# Mutating a minibinder against ZapA

The starting design was an 80-residue minibinder modelled against a helical surface of the cell division protein ZapA from Eubacteriales. All structures and outcomes here were computed, and none was measured.

Target sequence: MDNKNYVDVLIGGKIYTLGGLEEESYLHQVAAYLNDKIQQISRTEGYSRLPDDYRNLTLNLNLADDYFKEREHNRVLAAQKDELEKEVYRLRAELVTKRVKKAKEKNDQES

Starting design: GKEELLAEYGARPYSEEELERRSTSPVQVRKVPLVSSPPPSTIDAYLASIEDGDGRSYLLVFVPDEDDPDELTLISLFEN

Structure prediction before any mutation:
Amino acid sequence: MDNKNYVDVLIGGKIYTLGGLEEESYLHQVAAYLNDKIQQISRTEGYSRLPDDYRNLTLNLNLADDYFKEREHNRVLAAQKDELEKEVYRLRAELVTKRVKKAKEKNDQES
Amino acid sequence: GKEELLAEYGARPYSEEELERRSTSPVQVRKVPLVSSPPPSTIDAYLASIEDGDGRSYLLVFVPDEDDPDELTLISLFEN
């Protein structure tokens, strides 16, 4: 008995049977993403006149473009996270200094 | 076959001049829309007609290389 999950998905008006270790909900999410991208591309001038090979090329390039844009966005977020972590470290060090100073002032007043 | 051409043309980028010399017909340039790029944007796809060792014709698709815009990188091919 095969232990793989088999899911029928509709992509670009065609039905594919996908197998793998991924959950069904994930495979449907991937199919939904592809269908949304195809719909967006279909609104461009001349798309309906393209042969299937050129339609596939257009989709592949748009998926790659999405990937590189998300990769760049991730780089920006990682840099922002790093700067925020440095600021947290600086503020924590400042608070330690203020706590030490306040404790010393309290000791001096009570002596 | 496809494997032969992928091995040759996928191994390194090519200039447009090199592709014109190897193509059996003039290299075509097609503007491919990038729908997630505001403002509306396109990328140039260069299409070269290249024969394998058996004389079968393929349409090879190149785009400008990310690191060197004067060079073209193979991204796909189709049998004609």

The binder's first strand and the following loop ran along the target. Binder Arg30 lay against target Tyr54, Val32 against Thr58 and Leu61, Pro33 against Thr44 and Thr58, Leu34 against Asp65, and Val35 against Gln40 and Ile41. The backbones of Pro33 and Val35 hydrogen-bonded to target Asn62, while binder Ser36 bonded to target Asp66 and Lys69.

Elsewhere, binder Leu47 and Leu59 met target Tyr54, Val61 met Leu57, Ile75 met Leu61, and Phe78 met Asp53. Every mutation below was made in the binder, and “the parent” means the best design at that point.

## S36Q, S37Y, F78N

The computed call on S36Q, S37Y and F78N was worse binding than the starting design. The variant could not be placed reliably. Binder Ser36 had bonded to target Asp66 and Lys69, Ser37 had grazed Lys69, and Phe78 had rested on Asp53. Crowding in the loop or loss of the ring could have been responsible. The starting design remained the parent.

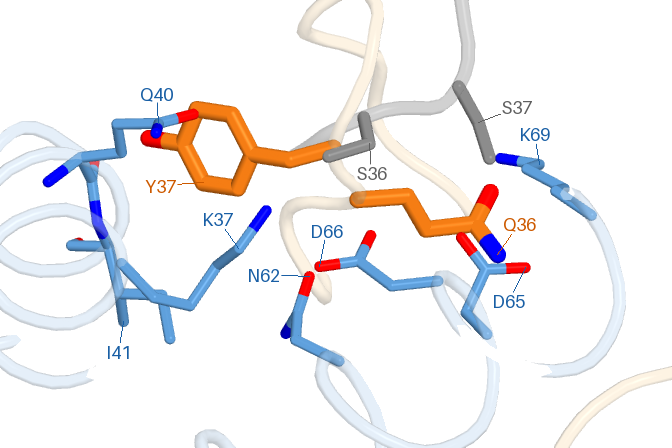
S36Q and S37Y, overlaid on the parent's pose near target Asp66 and Lys69, with old side chains gray, new ones orange and target residues blue. In every panel, a dashed line is a polar contact in that particular model; the text follows the consensus of the predictions, so the two can differ.

## R30F, S36N, V63W

Given R30F, S36N and V63W, the variant was expected to surpass the parent in binding. Where Arg30 had met only target Tyr54, phenylalanine also reached Leu50 and Leu57, a greasy patch suited to an uncharged ring. Binder Asn36 kept serine's hydrogen bonds and nestled against target Asp66. Binder Trp63 settled onto target Leu61, which valine had only brushed. Any of these could have helped, and this variant became the parent.

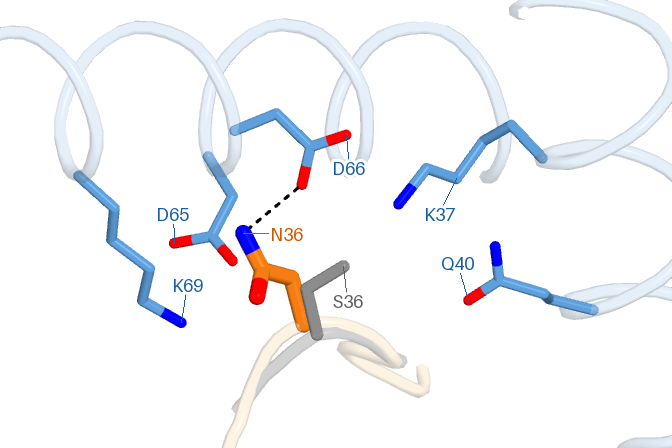
S36N beside target Asp65, Asp66 and Lys69.

## F30W, L34Y, W63M

Modelling suggested that F30W, L34Y and W63M greatly loosened binding relative to the parent. No dependable pose emerged. Tryptophan may have been too large for the target's Leu50, Tyr54 and Leu57 patch, but the side chains facing target Asp65 and Leu61 had changed too. The parent stayed.

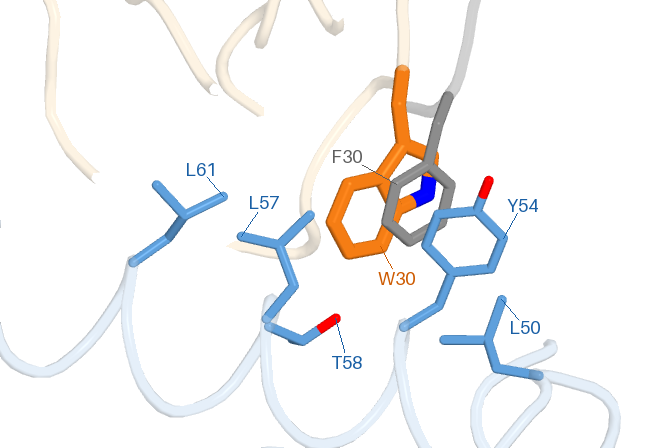
F30W near target Leu50, Tyr54 and Leu57.

## F30Q, N36S, W63V

Set against the parent, the F30Q, N36S and W63V variant was predicted to bind far more weakly. Its placement was uncertain. Binder positions 36 and 63 had reverted to their starting residues, while polar glutamine replaced the ring covering target Leu50, Tyr54 and Leu57, probably a poor match there. It was discarded.

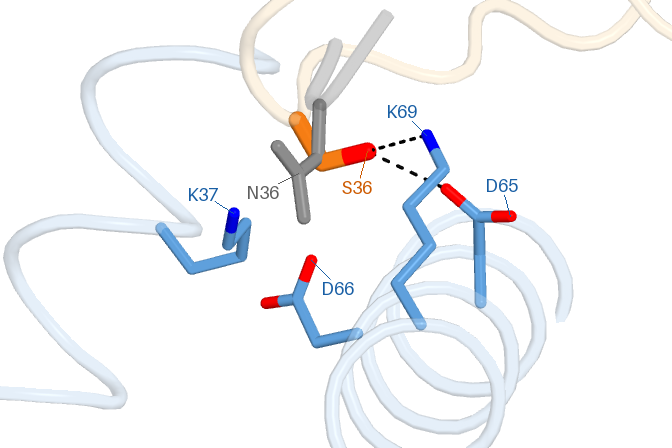
N36S near target Asp66 and Lys69.

## P33L, L34V, L47V

Carrying P33L, L34V and L47V, the binder was predicted to bind much worse than the parent. It found no convincing position. Removing proline may have loosened the backbone that bonded to target Asn62, while the shorter valines may have fallen short of target Asp65 and Tyr54. None was kept.

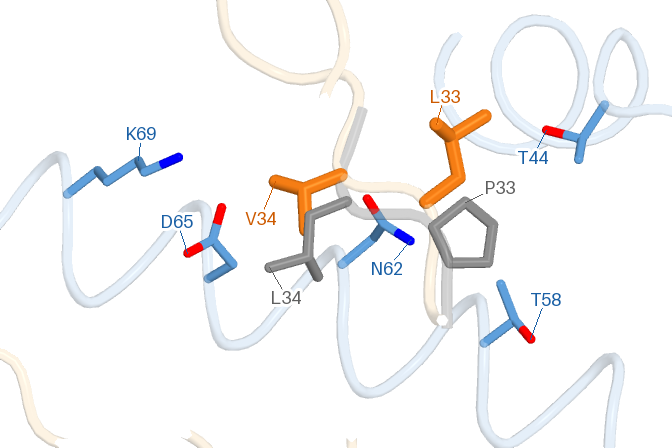
P33L and L34V near target Thr44, Asn62 and Asp65.

## K2R

For K2R, the computed call was about the same binding as the parent. This position in the binder's first helix made no lasting target contact with either residue, and the positive charge was preserved. Lys2 stayed.

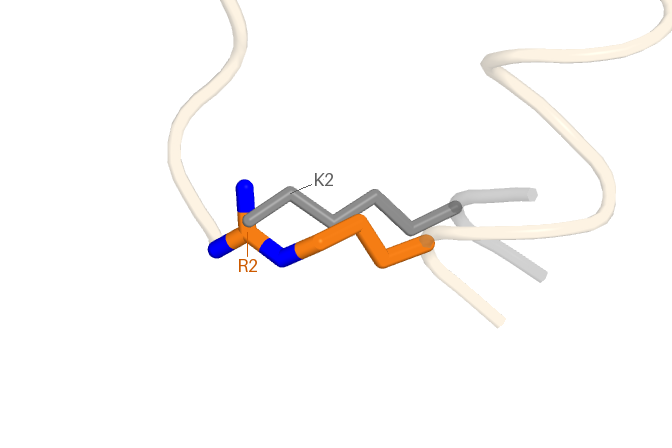
K2R, with no target residue close enough to draw.

## P33L, V35S, N36S

With P33L, V35S and N36S, the variant was expected to fall far short of the parent. Its pose was unresolved. All the replaced residues had made backbone hydrogen bonds to target Asn62 or Lys69, and binder Val35 had also leaned on target Lys37, Gln40 and Ile41. Losing proline's rigidity and valine's nonpolar surface plausibly unsettled this stretch. The parent was retained.

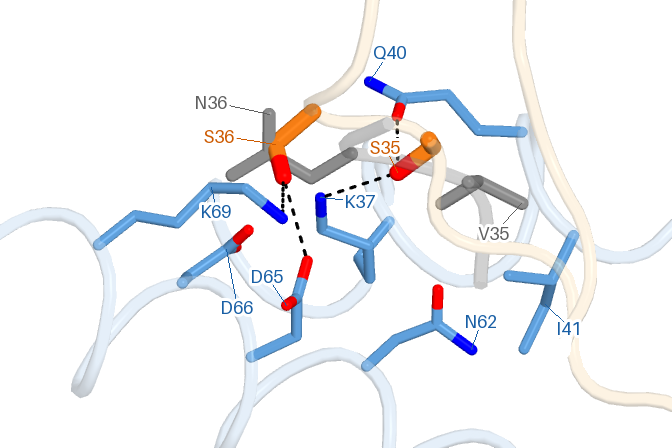
V35S and N36S near target Ile41, Asn62 and Asp66.

## G10A, S57R, I75F

The modelled complex suggested that G10A, S57R and I75F tightened binding greatly over the parent. Binder Ile75 had contacted only target Leu61, whereas phenylalanine spread across Leu57, Asn60, Leu61 and Ala64. Binder Trp63 also gained target Ala64 and Phe68, although Pro33 drew away from target Thr58 and Asn36 sat less snugly against Asp66.

Binder positions 10 and 57 stayed off the interface. The broad ring on a largely nonpolar helix face was thus the likeliest explanation, though effects of the other mutations on the fold could not be excluded. All three entered the new parent.

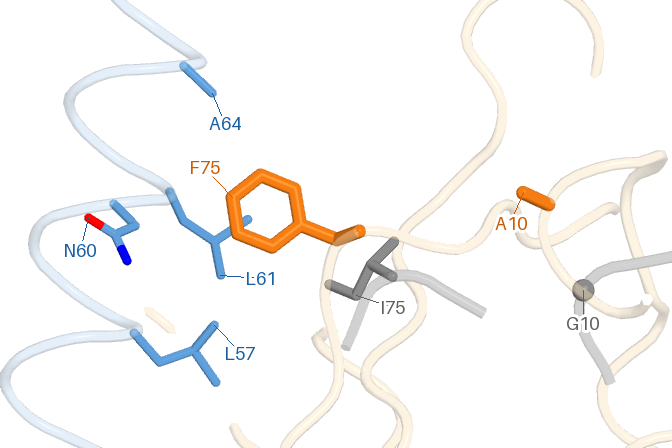
I75F and G10A, with target Leu57, Asn60, Leu61 and Ala64.

## W63V

Compared with the parent, W63V was essentially indistinguishable in predicted binding. Valine gave up tryptophan's hold on target Ala64 and Phe68 and only skimmed Leu61, while binder Ser37 gained a hydrogen bond to target Lys69. The large ring appeared dispensable in this background, but Trp63 was retained.

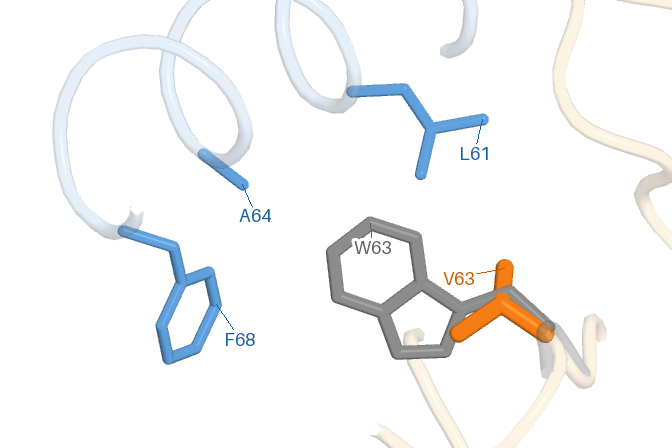
W63V facing target Leu61, Ala64 and Phe68.

## S41R

Carrying S41R, the binder was predicted to bind much like the parent. Serine had made no lasting contact, and arginine brought a positive charge near target Lys69. Binder Leu34 and Asn36 gained contacts, perhaps offsetting any repulsion, while Val35 lost target Lys37. Ser41 stayed.

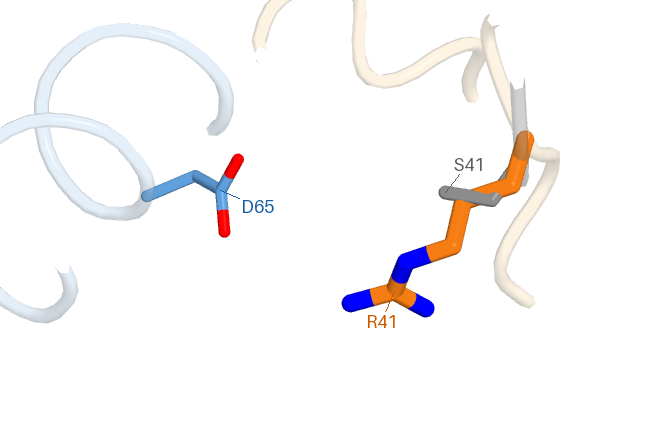
S41R with target Asp65.

## F30L, P33A, F75E

F30L, P33A and F75E drew a computed call of far worse binding than the parent. No trustworthy pose was obtained. The rings flanking target Leu57 were gone, as was the proline beside target Thr44. Glutamate's charge seemed especially ill suited to the surface around target Leu61, though it was not tested alone. The parent stood.

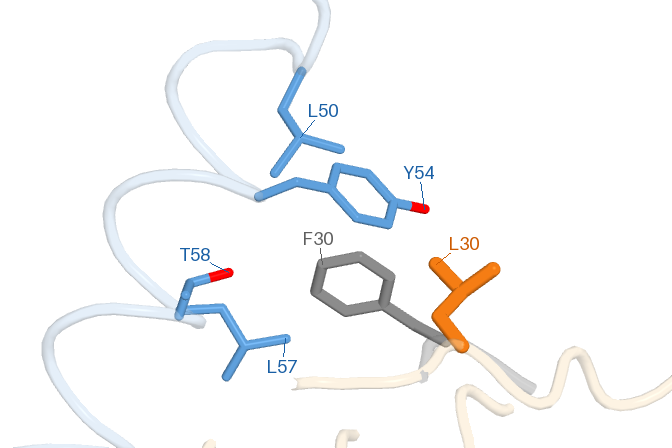
F30L, overlaid on the parent's pose near target Leu50, Tyr54 and Leu57.

## V32T

Given V32T, the variant was expected to roughly equal the parent. Threonine has nearly valine's branched shape and kept its contacts with target Thr58 and Leu61, suggesting that this site tolerated a hydroxyl. Val32 was kept.

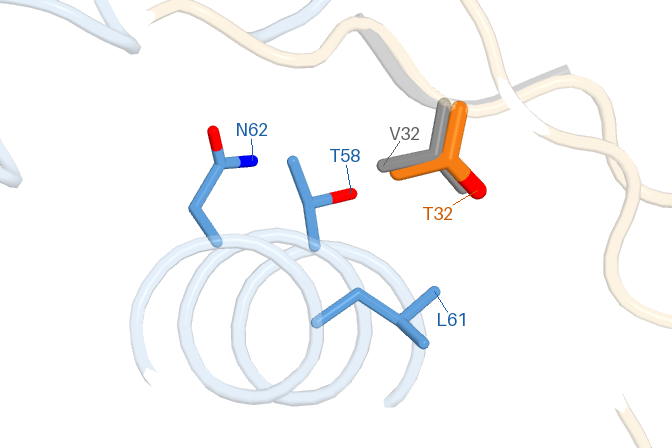
V32T beside target Thr58 and Leu61.

## F30M, E66I, F75G

In the model, F30M, E66I and F75G loosened binding greatly versus the parent. The docking was unreliable. Flexible methionine replaced the ring at target Tyr54, isoleucine could not form binder Glu66's salt bridge to target Arg71, and glycine offered no side chain to target Leu61. The losses probably compounded, and the variant was dropped.

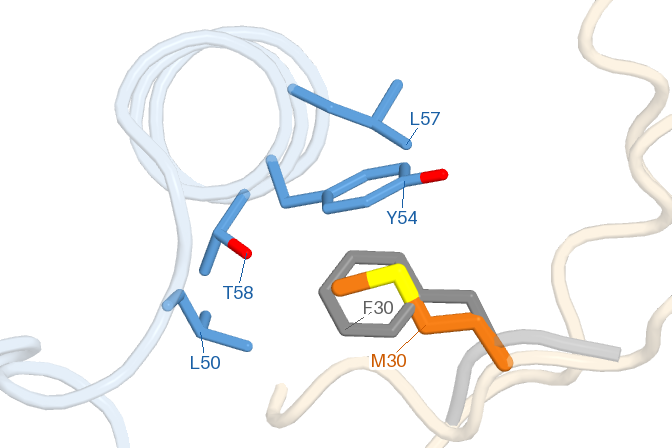
F30M near target Leu50, Tyr54 and Leu57.

## E66P

Set against the parent, E66P was predicted to bind more tightly. Proline surrendered the salt bridge to target Arg71 and rested against target Phe68. Neighbouring binder Asp67 now paired with target Arg71 and Arg75, and binder Phe78 gained target Tyr54. Proline may have shaped the loop so that aspartate took over the charge pairing. This variant became the parent.

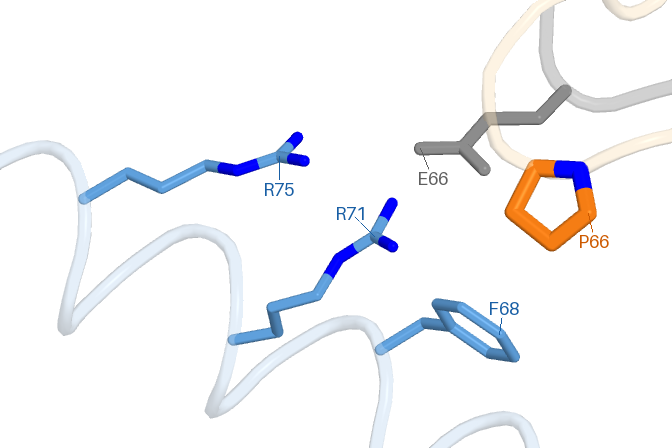
E66P with target Phe68, Arg71 and Arg75.

## N36S, W63V, S76P

Bearing N36S, W63V and S76P, the binder was predicted to bind far worse than the parent. Binder Ser36 bonded to target Asp65 and Lys69 but no longer Asp66, Val63 only grazed target Leu61, and Pro76 lost serine's faint contact with target Leu57. Binder Leu77 gained a backbone bond to target Asn60, but the Pro66 contact with target Phe68 and the Asp67 bridge to Arg71 disappeared.

W63V alone had been neutral in an earlier parent, so the other mutations or the combination seemed more suspect. Proline lacks an amide hydrogen and may have distorted its strand. The parent was unchanged.

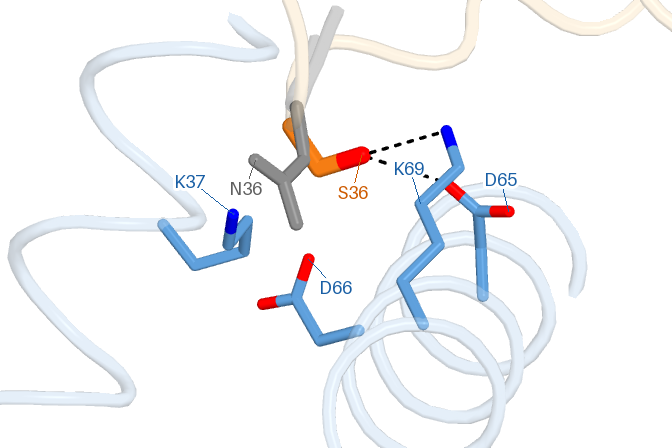
N36S beside target Asp65, Asp66 and Lys69.

## L47Q, F75S, F78M

For L47Q, F75S and F78M, the computed call was far weaker binding than the parent. The complex was poorly defined. The original side chains had together covered target Tyr54, Leu57 and Leu61, and two polar residues and a methionine probably could not replace that hydrophobic surface. None was adopted.

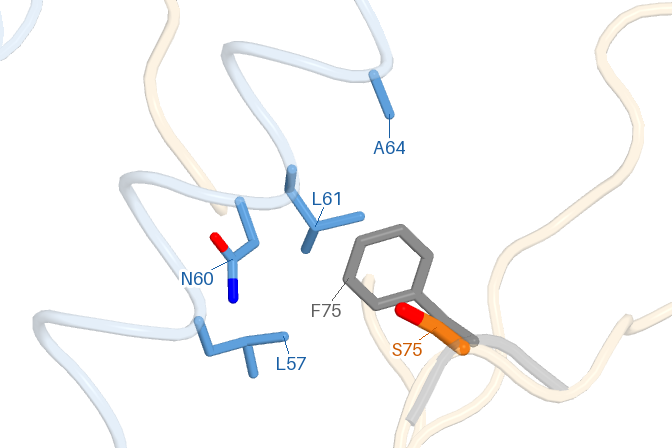
F75S, overlaid on the parent's pose near target Leu57, Asn60, Leu61 and Ala64.

## F30V, P66D, F78V

Given F30V, P66D and F78V, binding was expected to fall well below the parent's. No credible pose remained. Valines were probably too short to replace the rings around target Tyr54 and Leu57, and aspartate put a charge where proline had met target Phe68. The parent stayed.

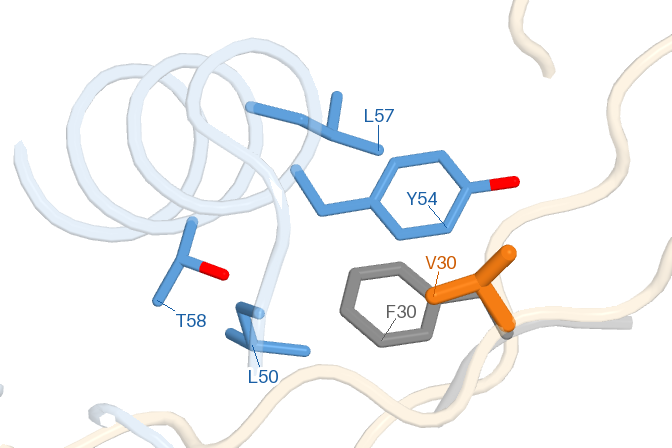
F30V near target Leu50, Tyr54 and Leu57.

## V35F, F75Y, E79R

The modelled complex suggested that V35F, F75Y and E79R greatly weakened binding versus the parent. Binder Phe35 kept its backbone bond but traded side-chain contact with target Lys37 for Asn62. Binder Tyr75 hydrogen-bonded to target Asn60 and kept Leu57, yet left Leu61 and Ala64. Binder Arg79 lost glutamate's slight contact with target Asp53.

Binder Pro33 also lost target Thr44, and Trp63 lost Ala64 and Phe68. The added bulk or hydroxyl may have shifted the binder, and the variant was set aside.

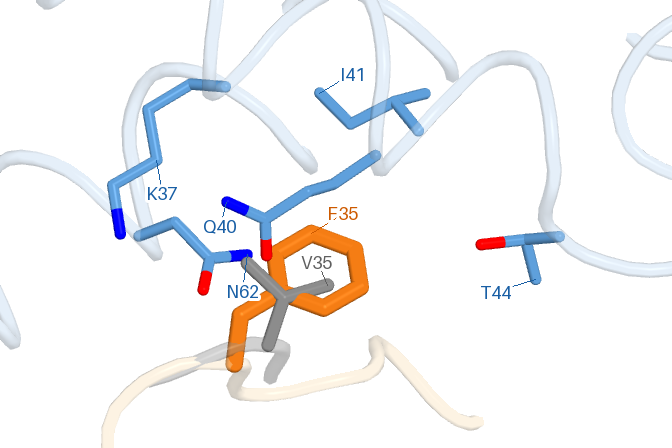
V35F among target Gln40, Ile41 and Asn62.

## P66N, F78Y, E79L

Against the parent, the P66N, F78Y and E79L variant was inferior in predicted binding. Binder Asn66 left target Phe68, and both Asp67 salt bridges vanished, consistent with proline having positioned the loop. Binder Tyr78 only brushed target Leu57, losing Asp53 and Tyr54, while Leu79 made no lasting contact. The parent was kept.

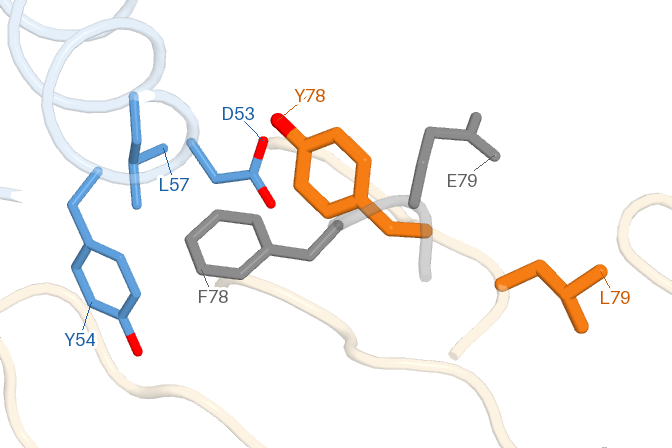
F78Y and E79L near target Asp53, Tyr54 and Leu57.

## The final design and what ZapA wants

The best design was the E66P variant, which also carried G10A, R30F, S36N, S57R, V63W and I75F. It had a confidently modelled interface and was predicted to bind far better than the starting design.

Final sequence: GKEELLAEYAARPYSEEELERRSTSPVQVFKVPLVNSPPPSTIDAYLASIEDGDGRRYLLVFWPDPDDPDELTLFSLFEN

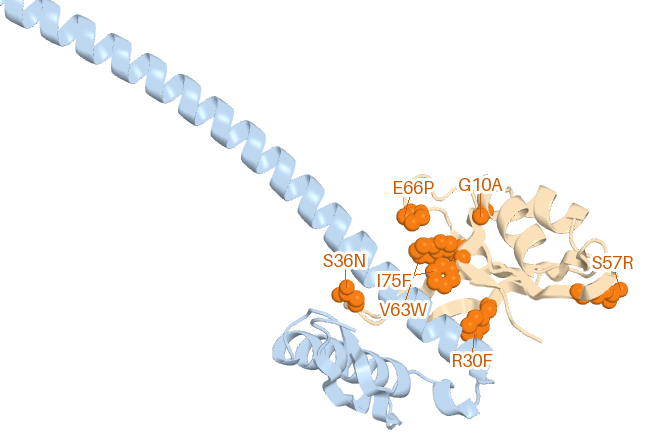
The final complex, target pale blue and binder pale orange, with side chains that differ from the start as orange spheres.

The predictions favored broad hydrophobic cover of target Leu50, Tyr54, Leu57, Leu61 and Ala64, supplied by phenylalanines at binder positions 30, 75 and 78 with support from Leu47 and Val61. They also favored keeping binder Pro33 and Val35, whose backbones bonded to target Asn62, and a small polar residue such as Asn36 facing target Asp66 and Lys69. Binder Pro66 suited target Phe68, with acidic Asp67 pairing with target Arg71 and Arg75. Binder position 32 tolerated threonine, and position 63 tolerated valine when changed alone.

The predictions disfavored variants that replaced those phenylalanines, even with tyrosine or tryptophan, altered Pro33 or Val35, or put proline at binder position 76. Those mutations always came in groups, so the cautions apply most firmly to the combinations tried.